# Mutations in a minibinder against biotin carboxyl carrier protein

The target is the biotin carboxyl carrier protein of acetyl-CoA carboxylase from Actinomycetota.

Target sequence: MGAHEIQAPLPGVFYRRPSPDQDEYVAIGDVVTPDTTIGLVEIMKQYAEIKAGAAGKIISFEVQAEDIIGPGDVIAVLETDS

Starting binder sequence: SGESRAANMSPREFREDLVTLLGYSLGVILDHIRERGEFDPNDPELQQLIQDAMDDVVKVYRIWRERRAEKARAEAAQ

Backbone model:
């Protein structure tokens, strides 16, 4: 058992949902795969999806919607089965 | 924690995050100029990139200012 830190790939504004009218990509307790989108970062009118990058269960979010984030900031933590 | 990172930042930390964001945006702008082979201030794609970077600065400042004001109102109401 281990932990995997999901990090911001770009600086910008963080979002937990694809739009204000839609549900959050994931919740704490959800099981994810490496390709699961867990959030978005917006910079220069472009959006980049933040992928989990590993299989596991979401145990925490370290940032909130509309936080300003920088590259390498820990966004969320997964519990992995290693 | 339940509080926005932007609302809790000192002015110095906020400026540091803006510099990181603008460093990325400046890199995109300079890459565009290099690919074109010249700086042309009338290039509409260049002008749009600069505007997008400035809109980001304004958006980030508005988020920070609004969350700080909300925190201050919440504290005054208690």
């Amino acid at each position: 058992m281990g932990a995997h830190e999901i990090q911001a790939p770009l600086p910008g504004v963080f979002y937990r949902r694809p739009s204000p009218d839609q549900d959050e990509y994931v919740a704490i307790g959800d099981v994810v795969t490496p390709d699961t989108t867990i959030g978005l970062v917006e910079i220069m009118k472009q959006y980049a999806e933040i992928k989990a990058g590993a299989a596991g269960k979401i145990i925490s979010f370290e940032v909130q919607a509309e936080d300003i984030i920088g590259p390498g900031d820990v966004i969320a933590v997964l519990e992995t089965d290693s | 924690s339940g509080e926005s990172r932007a609302a809790n930042m000192s002015p110095r930390e906020f400026r540091e995050d803006l510099v990181t964001l603008l460093g990325y945006s400046l890199g995109v702008i300079l890459d565009h100029i290099r690919e074109r082979g010249e700086f042309d201030p009338n290039d509409p794609e260049l002008q749009q990139l600069i505007q997008d970077a400035m809109d980001d600065v304004v958006k980030v400042y508005r988020i920070w200012r609004e969350r700080r004001a909300e925190k201050a109102r919440a504290e005054a109401a208690q």

All structures here are computed, and each effect on binding is a judgement drawn from a predicted complex, with nothing measured.

## Design 1: R5Q

R5Q weakens the modelled interaction. In the starting design, Arg5 of the binder's N-terminal loop lies against target Asp67, hydrogen-bonds to it through its own backbone, and also bonds to the backbone of target Ile68. Gln5 only grazes target Glu62, and the neighbouring bonds from binder Gly2 to target Gln64 and from binder Ser4 to Asp67 disappear. New packing by binder Leu21 and Tyr24 apparently cannot make up for the loosened loop. The starting design remains the baseline.

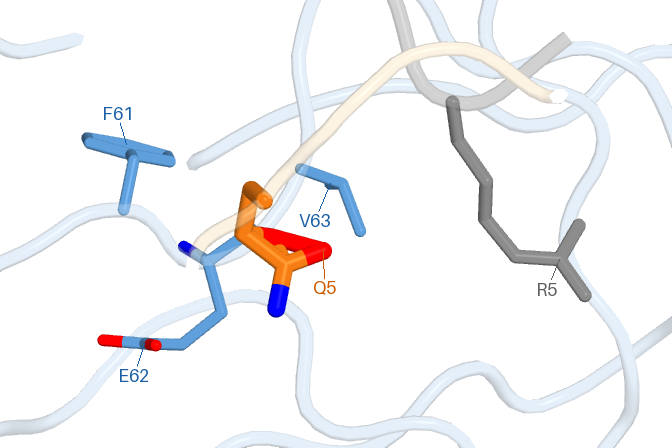
R5Q near target Phe61, Glu62 and Val63, with the old binder laid onto the new pose, the old side chain in gray, the new one in orange and target residues in blue. In every panel, a dashed line is a polar contact in that particular model; a bond that most other predictions lack is treated as absent in the text.

## Design 2: Y24W

With Y24W, predicted binding is reduced. Tyr24, in the binder's first helix, rests against the nonpolar target residues Leu10, Pro11 and Ile43, and Trp24 touches the same ones. The larger ring may fit less comfortably, but the contacts do not explain the loss. Tyr24 stays.

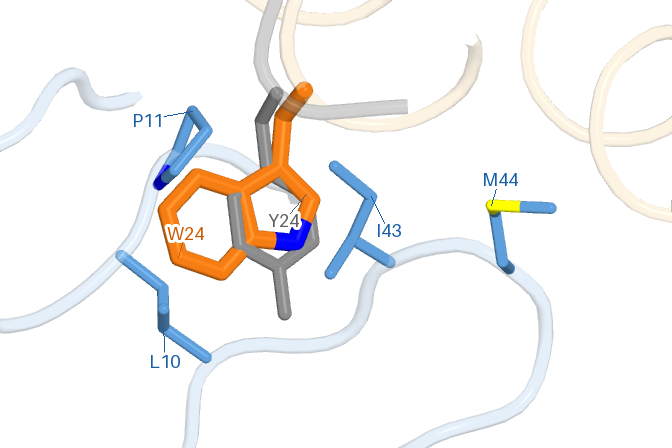
Y24W beside target Leu10, Pro11, Ile43 and Met44.

## Design 3: D56L

D56L brings a large predicted loss. Asp56, in the binder's second helix, sits against target Ile43 and hydrogen-bonds to the backbone of target Met44. With leucine there, the binder can no longer be placed reliably. Leucine has no side-chain acceptor, so it probably leaves a target backbone group covered but without a partner. The mutation is dropped.

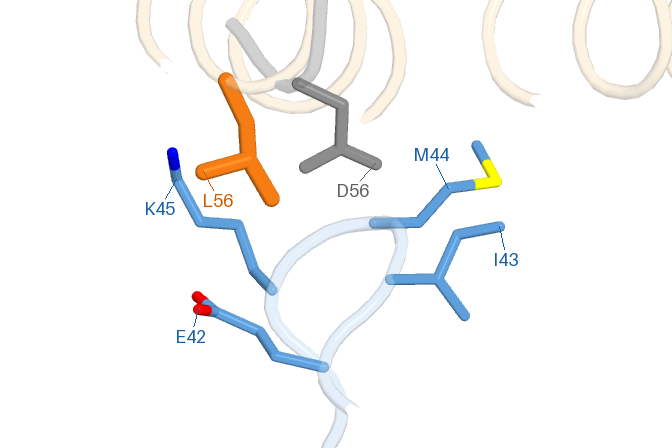
D56L laid onto the earlier design's pose, with target Glu42, Ile43, Met44 and Lys45.

## Design 4: Y24H

The predicted effect of Y24H is strongly negative. The tyrosine's packing against target Leu10, Pro11 and Ile43 gives way to a complex with no dependable arrangement. Histidine is smaller and more polar, and presumably covers this nonpolar patch poorly. Since tryptophan also falls short, the site seems to favor a ring of about tyrosine's size and shape, and the baseline keeps it.

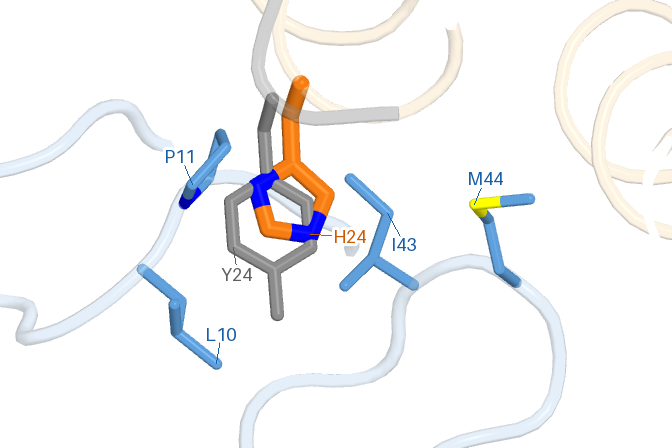
Y24H with target Leu10, Pro11, Ile43 and Met44.

## Design 5: D55L

D55L makes the modelled interaction much weaker. Asp55 of the second helix lies alongside target Lys45 and forms a salt bridge with it, whereas the leucine variant has no well-defined bound position. Removing a negative charge beside the lysine is a plausible cause, although the uncertain model cannot confirm it. Asp55 is retained.

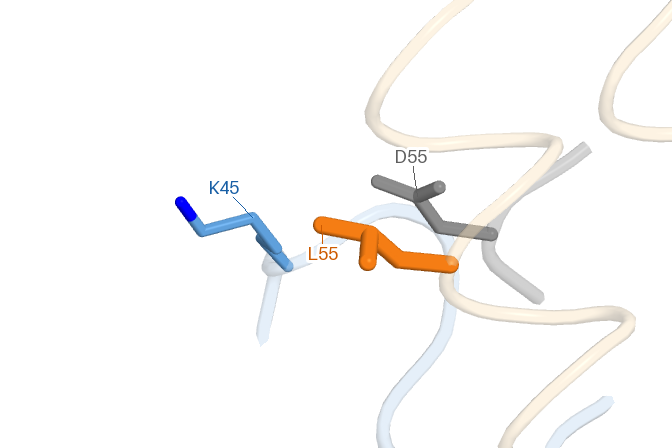
D55L next to target Lys45.

## Design 6: D56S

Predicted binding falls sharply with D56S. As with leucine, the binder finds no convincing placement. Serine can form hydrogen bonds, but it is shorter than aspartate and uncharged, and may not reach the backbone of target Met44. The two mutations together suggest a need for a well-positioned acceptor, which neither nonpolar bulk nor a small hydroxyl supplies. The baseline is unchanged.

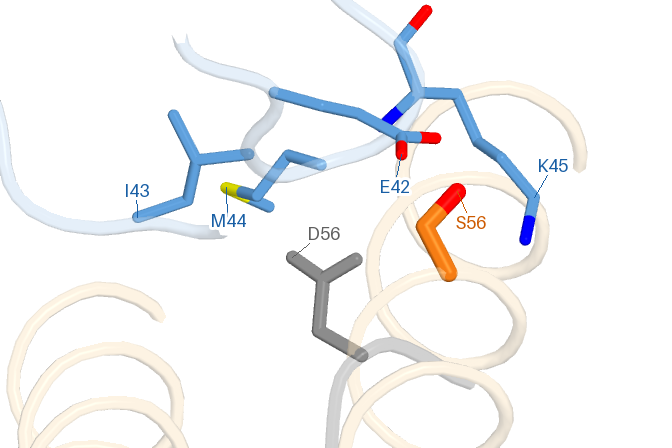
D56S overlaid on the earlier design's pose, near target Glu42, Ile43, Met44 and Lys45.

## Design 7: D52I

D52I gives a predicted gain. Asp52 of the second helix touches target Met44 and Lys45 without forming a salt bridge, and Ile52 keeps these partners. A branched hydrocarbon probably suits the methionine and the aliphatic stem of the lysine better than a carboxylate does.

Elsewhere, binder Ala6 gains a backbone hydrogen bond to target Asp67, and binder Ala6 and Met9 settle against target Ile68. Binder Asp56 loses its contact with target Ile43, and binder Asp55 loses its salt bridge to Lys45, so that bridge alone is unlikely to explain the D55L result. The D52I design becomes the baseline.

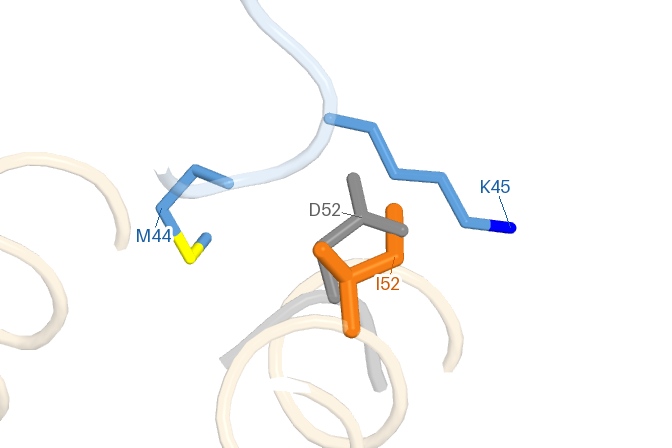
D52I against target Met44 and Lys45.

## Design 8: R5Y

A large predicted loss follows from R5Y. In the baseline, binder Arg5 hydrogen-bonds to target Asp67 and Ile68 and forms a salt bridge with target Asp73. Tyr5 holds no lasting contact, and binder Gly2, Ser4 and Ala6 lose their hydrogen bonds too. Added packing by binder Asp17 and Leu21 does not compensate. As with glutamine, the likely cost is detachment of the surrounding loop. Arg5 stays.

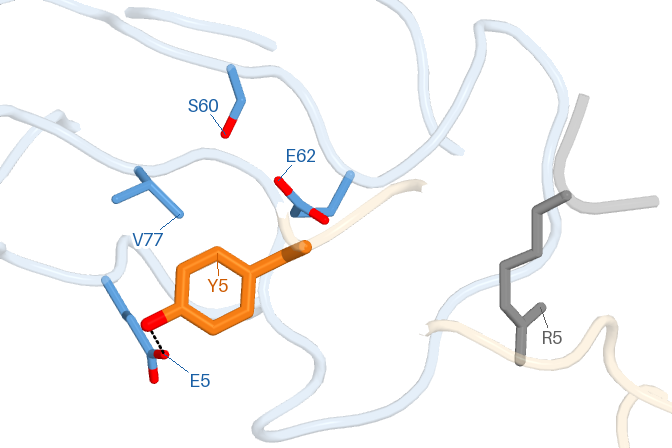
R5Y with the old binder laid onto the new pose, showing target Glu5, Ser60, Glu62 and Val77.

## Design 9: K59R

K59R leaves predicted binding essentially unchanged. Lys59 of the second helix leans on target Val13, hydrogen-bonds to target Tyr15 and forms a salt bridge with target Glu42. Arg59 preserves these interactions and adds some packing against Glu42. Either long, positive side chain appears to serve, and the baseline keeps lysine.

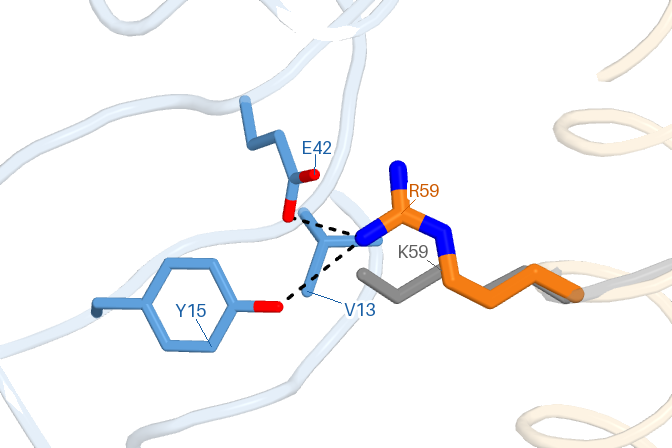
K59R among target Val13, Tyr15 and Glu42.

## Design 10: L21E

The modelled interaction gets far weaker with L21E. Leu21 of the first helix makes a hydrophobic contact with target Ile43, and the glutamate variant cannot be positioned with confidence. Burying a carboxylate against isoleucine would mean stripping away its water with little in return, which probably accounts for the loss. Leu21 is retained.

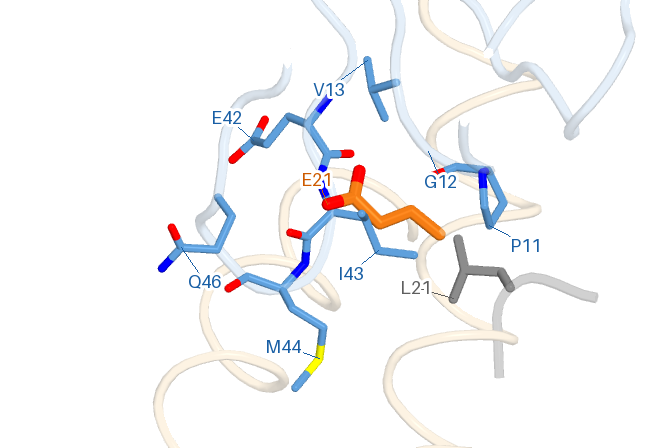
L21E laid onto the earlier design's pose, with target Pro11, Gly12, Val13, Glu42, Ile43, Met44 and Gln46.

## Design 11: I52A

I52A greatly reduces predicted binding. Binder Ile52 spans target Met44 and Lys45, while Ala52 reaches only Met44. The salt bridge from binder Asp55 to Lys45 returns and binder Asp17 and Leu21 gain packing, but the hydrogen bonds of binder Gly2, Ser4 and Arg5 to target Gln64 and Asp67 are lost. The benefit of isoleucine therefore seems to require its nonpolar bulk, beyond simply removing aspartate's charge. Ile52 stays.

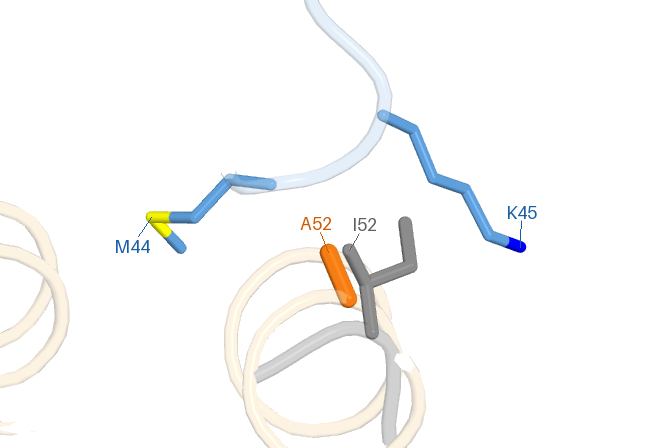
I52A beside target Met44 and Lys45.

## Design 12: L49E

For L49E, the predicted effect is heavily negative. Leu49 of the second helix is part of the binder surface around target Met44, along with Ser25, Val28 and Ile52. With glutamate in its place, no trustworthy complex emerges. A charge probably spoils the largely nonpolar surroundings of the methionine, much as it seems to at position 21. The mutation is not carried forward.

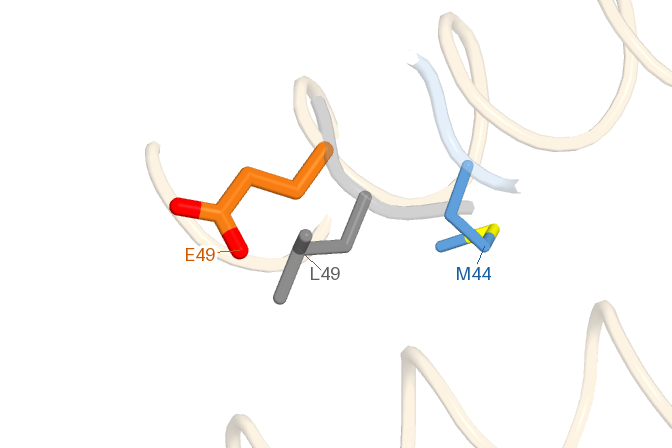
L49E superimposed on the earlier design's pose, next to target Met44.

## Design 13: S4M

S4M produces a steep predicted loss. Ser4 of the N-terminal loop hydrogen-bonds to target Asp67, a bond that methionine's side chain cannot replace, and Met4 finds no consistent partner. Binder Gly2 and Arg5 also lose their backbone bonds to target Gln64 and Asp67, and binder Ala6 leaves target Ile68. The small hydroxyl appears to help hold the loop in place, and the baseline retains it.

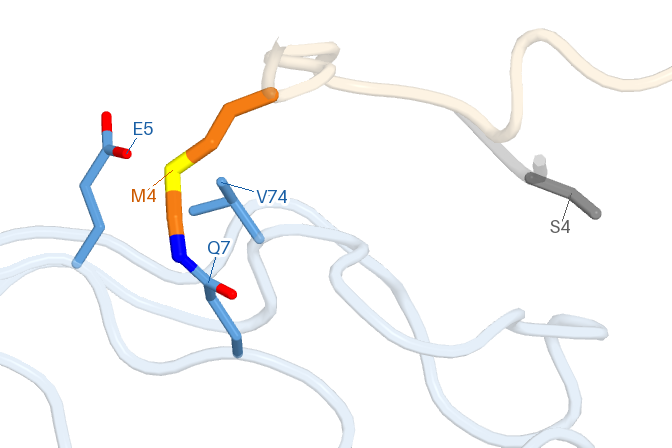
S4M with the old binder laid onto the new pose, showing target Glu5, Gln7 and Val74.

## Design 14: D17Y

With D17Y, the modelled interaction gets stronger. Asp17 of the first helix only brushes target Ile68. Tyr17 nestles against target Pro11, Ile68 and Ile69, and hydrogen-bonds to the backbones of target Gly12 and Ile69. Tyrosine seems well matched to this spot, since its ring can cover nonpolar surface while its hydroxyl reaches main-chain groups.

Binder Gly2 also gains a backbone-to-backbone bond with target Phe61, and binder Leu21 now meets target Pro11. Binder Arg5 gains packing against target Asp73 but gives up its bond to Ile68. The new baseline is D17Y+D52I.

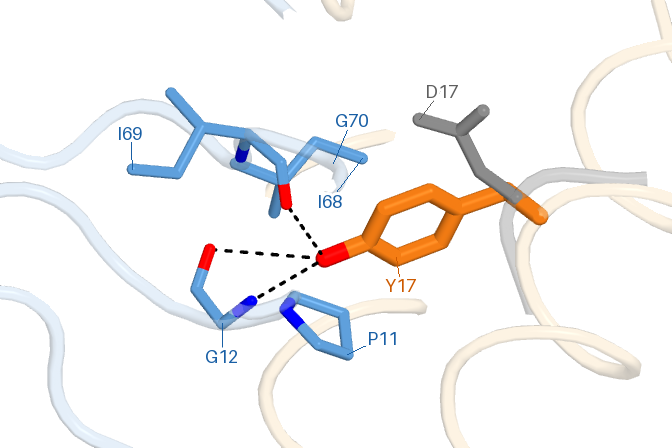
D17Y with target Pro11, Gly12, Ile68, Ile69 and Gly70.

## Design 15: K59R

On the baseline containing Tyr17, K59R has no clear predicted effect. Both lysine and arginine rest against target Val13 and form a salt bridge with target Glu42, and neither now bonds to target Tyr15. Arginine's extra packing against Glu42 again brings no evident benefit, so Lys59 stays.

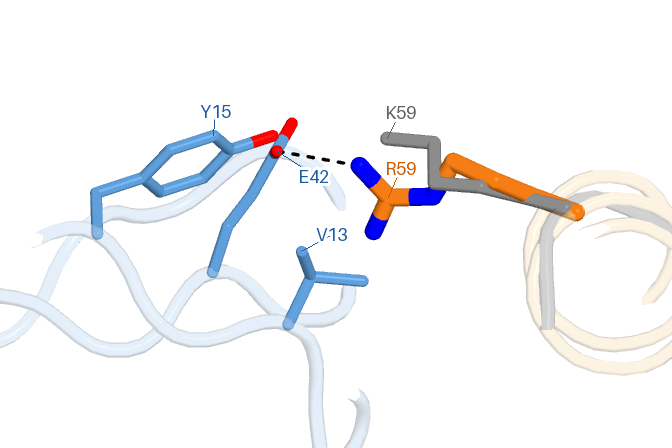
K59R near target Val13, Tyr15 and Glu42.

## Design 16: R67Q

Predicted binding holds steady with R67Q. Binder Arg67, in the second helix, hydrogen-bonds to target Gln64 and to the backbone of target Glu66, while Gln67 makes only a glancing contact with Gln64. These bonds evidently add little, perhaps because water can replace them. With no gain, the baseline keeps arginine.

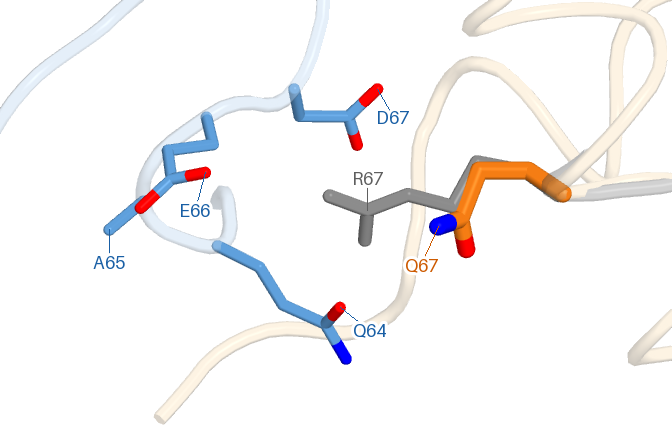
R67Q alongside target Gln64, Ala65, Glu66 and Asp67.

## Design 17: E3D

The predicted effect of E3D is neutral. Glu3 of the N-terminal loop skims target Glu62, Val63, Gln64 and Asp67, and the shorter Asp3 skims only Gln64. The backbone bond between binder Gly2 and target Phe61 disappears without apparent cost. Neither acidic side chain is closely engaged, which probably explains the tolerance. Glu3 is retained.

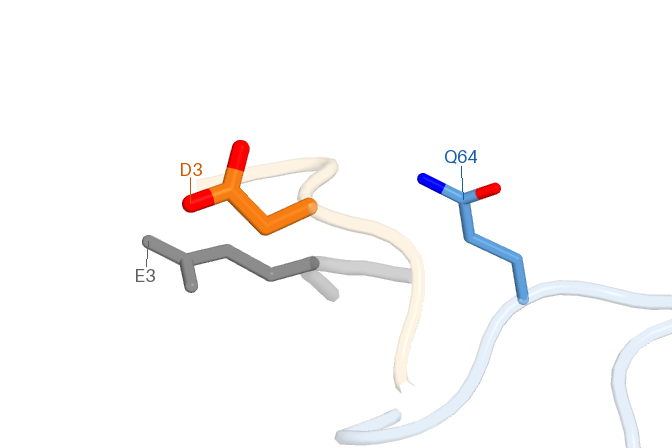
E3D near target Gln64.

## Design 18: R5N

R5N leaves the modelled interaction about as strong as before. Asn5 lacks arginine's packing and salt bridge with target Asp73, but it keeps the backbone bond to target Asp67, touches target Val63 and hydrogen-bonds to the backbone of target Ile68. Binder Arg67 gains a salt bridge with target Asp67, and binder Gly2 loses its bond to target Phe61.

A positive charge at position 5 is thus dispensable on this baseline. Arginine and asparagine both keep the loop bonded to Asp67, whereas glutamine and tyrosine do not, although those were tested before Tyr17 was present. The baseline keeps Arg5.

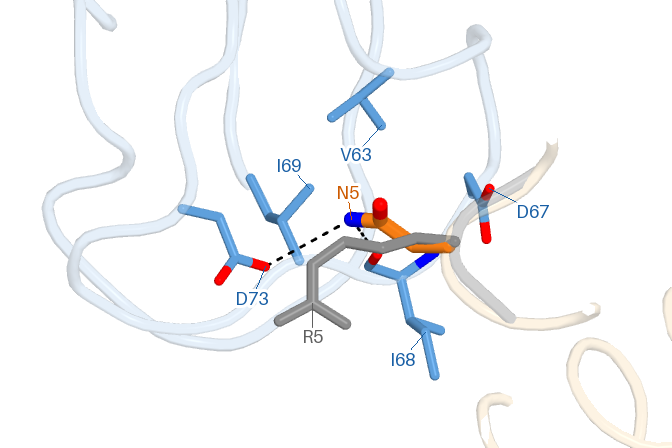
R5N with target Val63, Asp67, Ile68, Ile69 and Asp73.

## Design 19: Y17V

Y17V results in a predicted loss. Binder Val17 only lightly contacts target Ile68 and Ile69, giving up the tyrosine's packing against target Pro11 and its hydrogen bonds to the Gly12 and Ile69 backbones. Like the original aspartate, valine seems too short to fill the site. Nonpolar character alone is not enough, though this design cannot separate the contributions of the ring and the hydroxyl. Tyr17 stays.

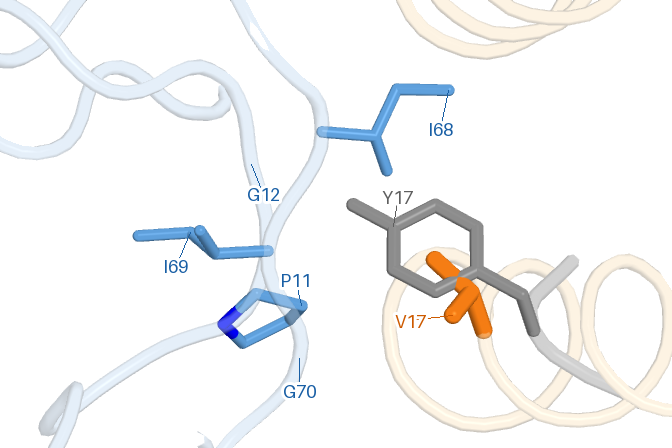
Y17V beside target Pro11, Gly12, Ile68, Ile69 and Gly70.

## Final design: D17Y+D52I

The best design overall is D17Y+D52I, whose predicted binding is greatly improved over the start and whose interface is modelled with confidence.

Final binder sequence: SGESRAANMSPREFREYLVTLLGYSLGVILDHIRERGEFDPNDPELQQLIQIAMDDVVKVYRIWRERRAEKARAEAAQ

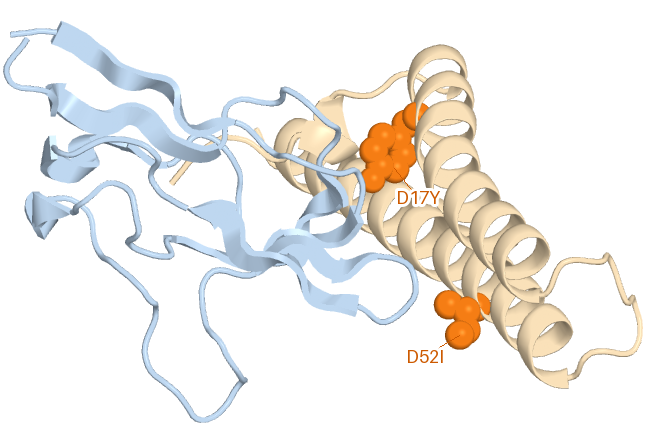
The whole final complex, with the target in pale blue, the binder in pale orange and the side chains that differ from the start as orange spheres.

## What the predictions favor against this target

The predictions favor nonpolar cover for target Ile43 and Met44, supplied by binder Leu21, Leu49 and Ile52, with Ile52 also reaching target Lys45. Negative charge at these positions is disfavored, as is shrinking position 52 to alanine. Around target Pro11, tyrosine is preferred at both binder positions 17 and 24. Tyr17 combines packing with bonds to the target backbone, which the short aspartate and valine cannot match, and Tyr24 outperforms both tryptophan and histidine.

Certain polar residues are also worth preserving. Binder Asp56 bonds to the backbone of target Met44 and is replaced poorly by leucine or serine. Binder Asp55 is preferred to leucine, even though its salt bridge is absent from the final model. Binder position 59 accepts lysine or arginine opposite target Glu42.

The binder's N-terminal loop fares best when it stays hydrogen-bonded to target Asp67, with serine at position 4 and arginine or asparagine at position 5. Methionine at 4 and glutamine or tyrosine at 5 are best avoided, since each loosens the loop in the models. Binder positions 3 and 67 tolerate the polar replacements tried and appear to carry little of the predicted binding.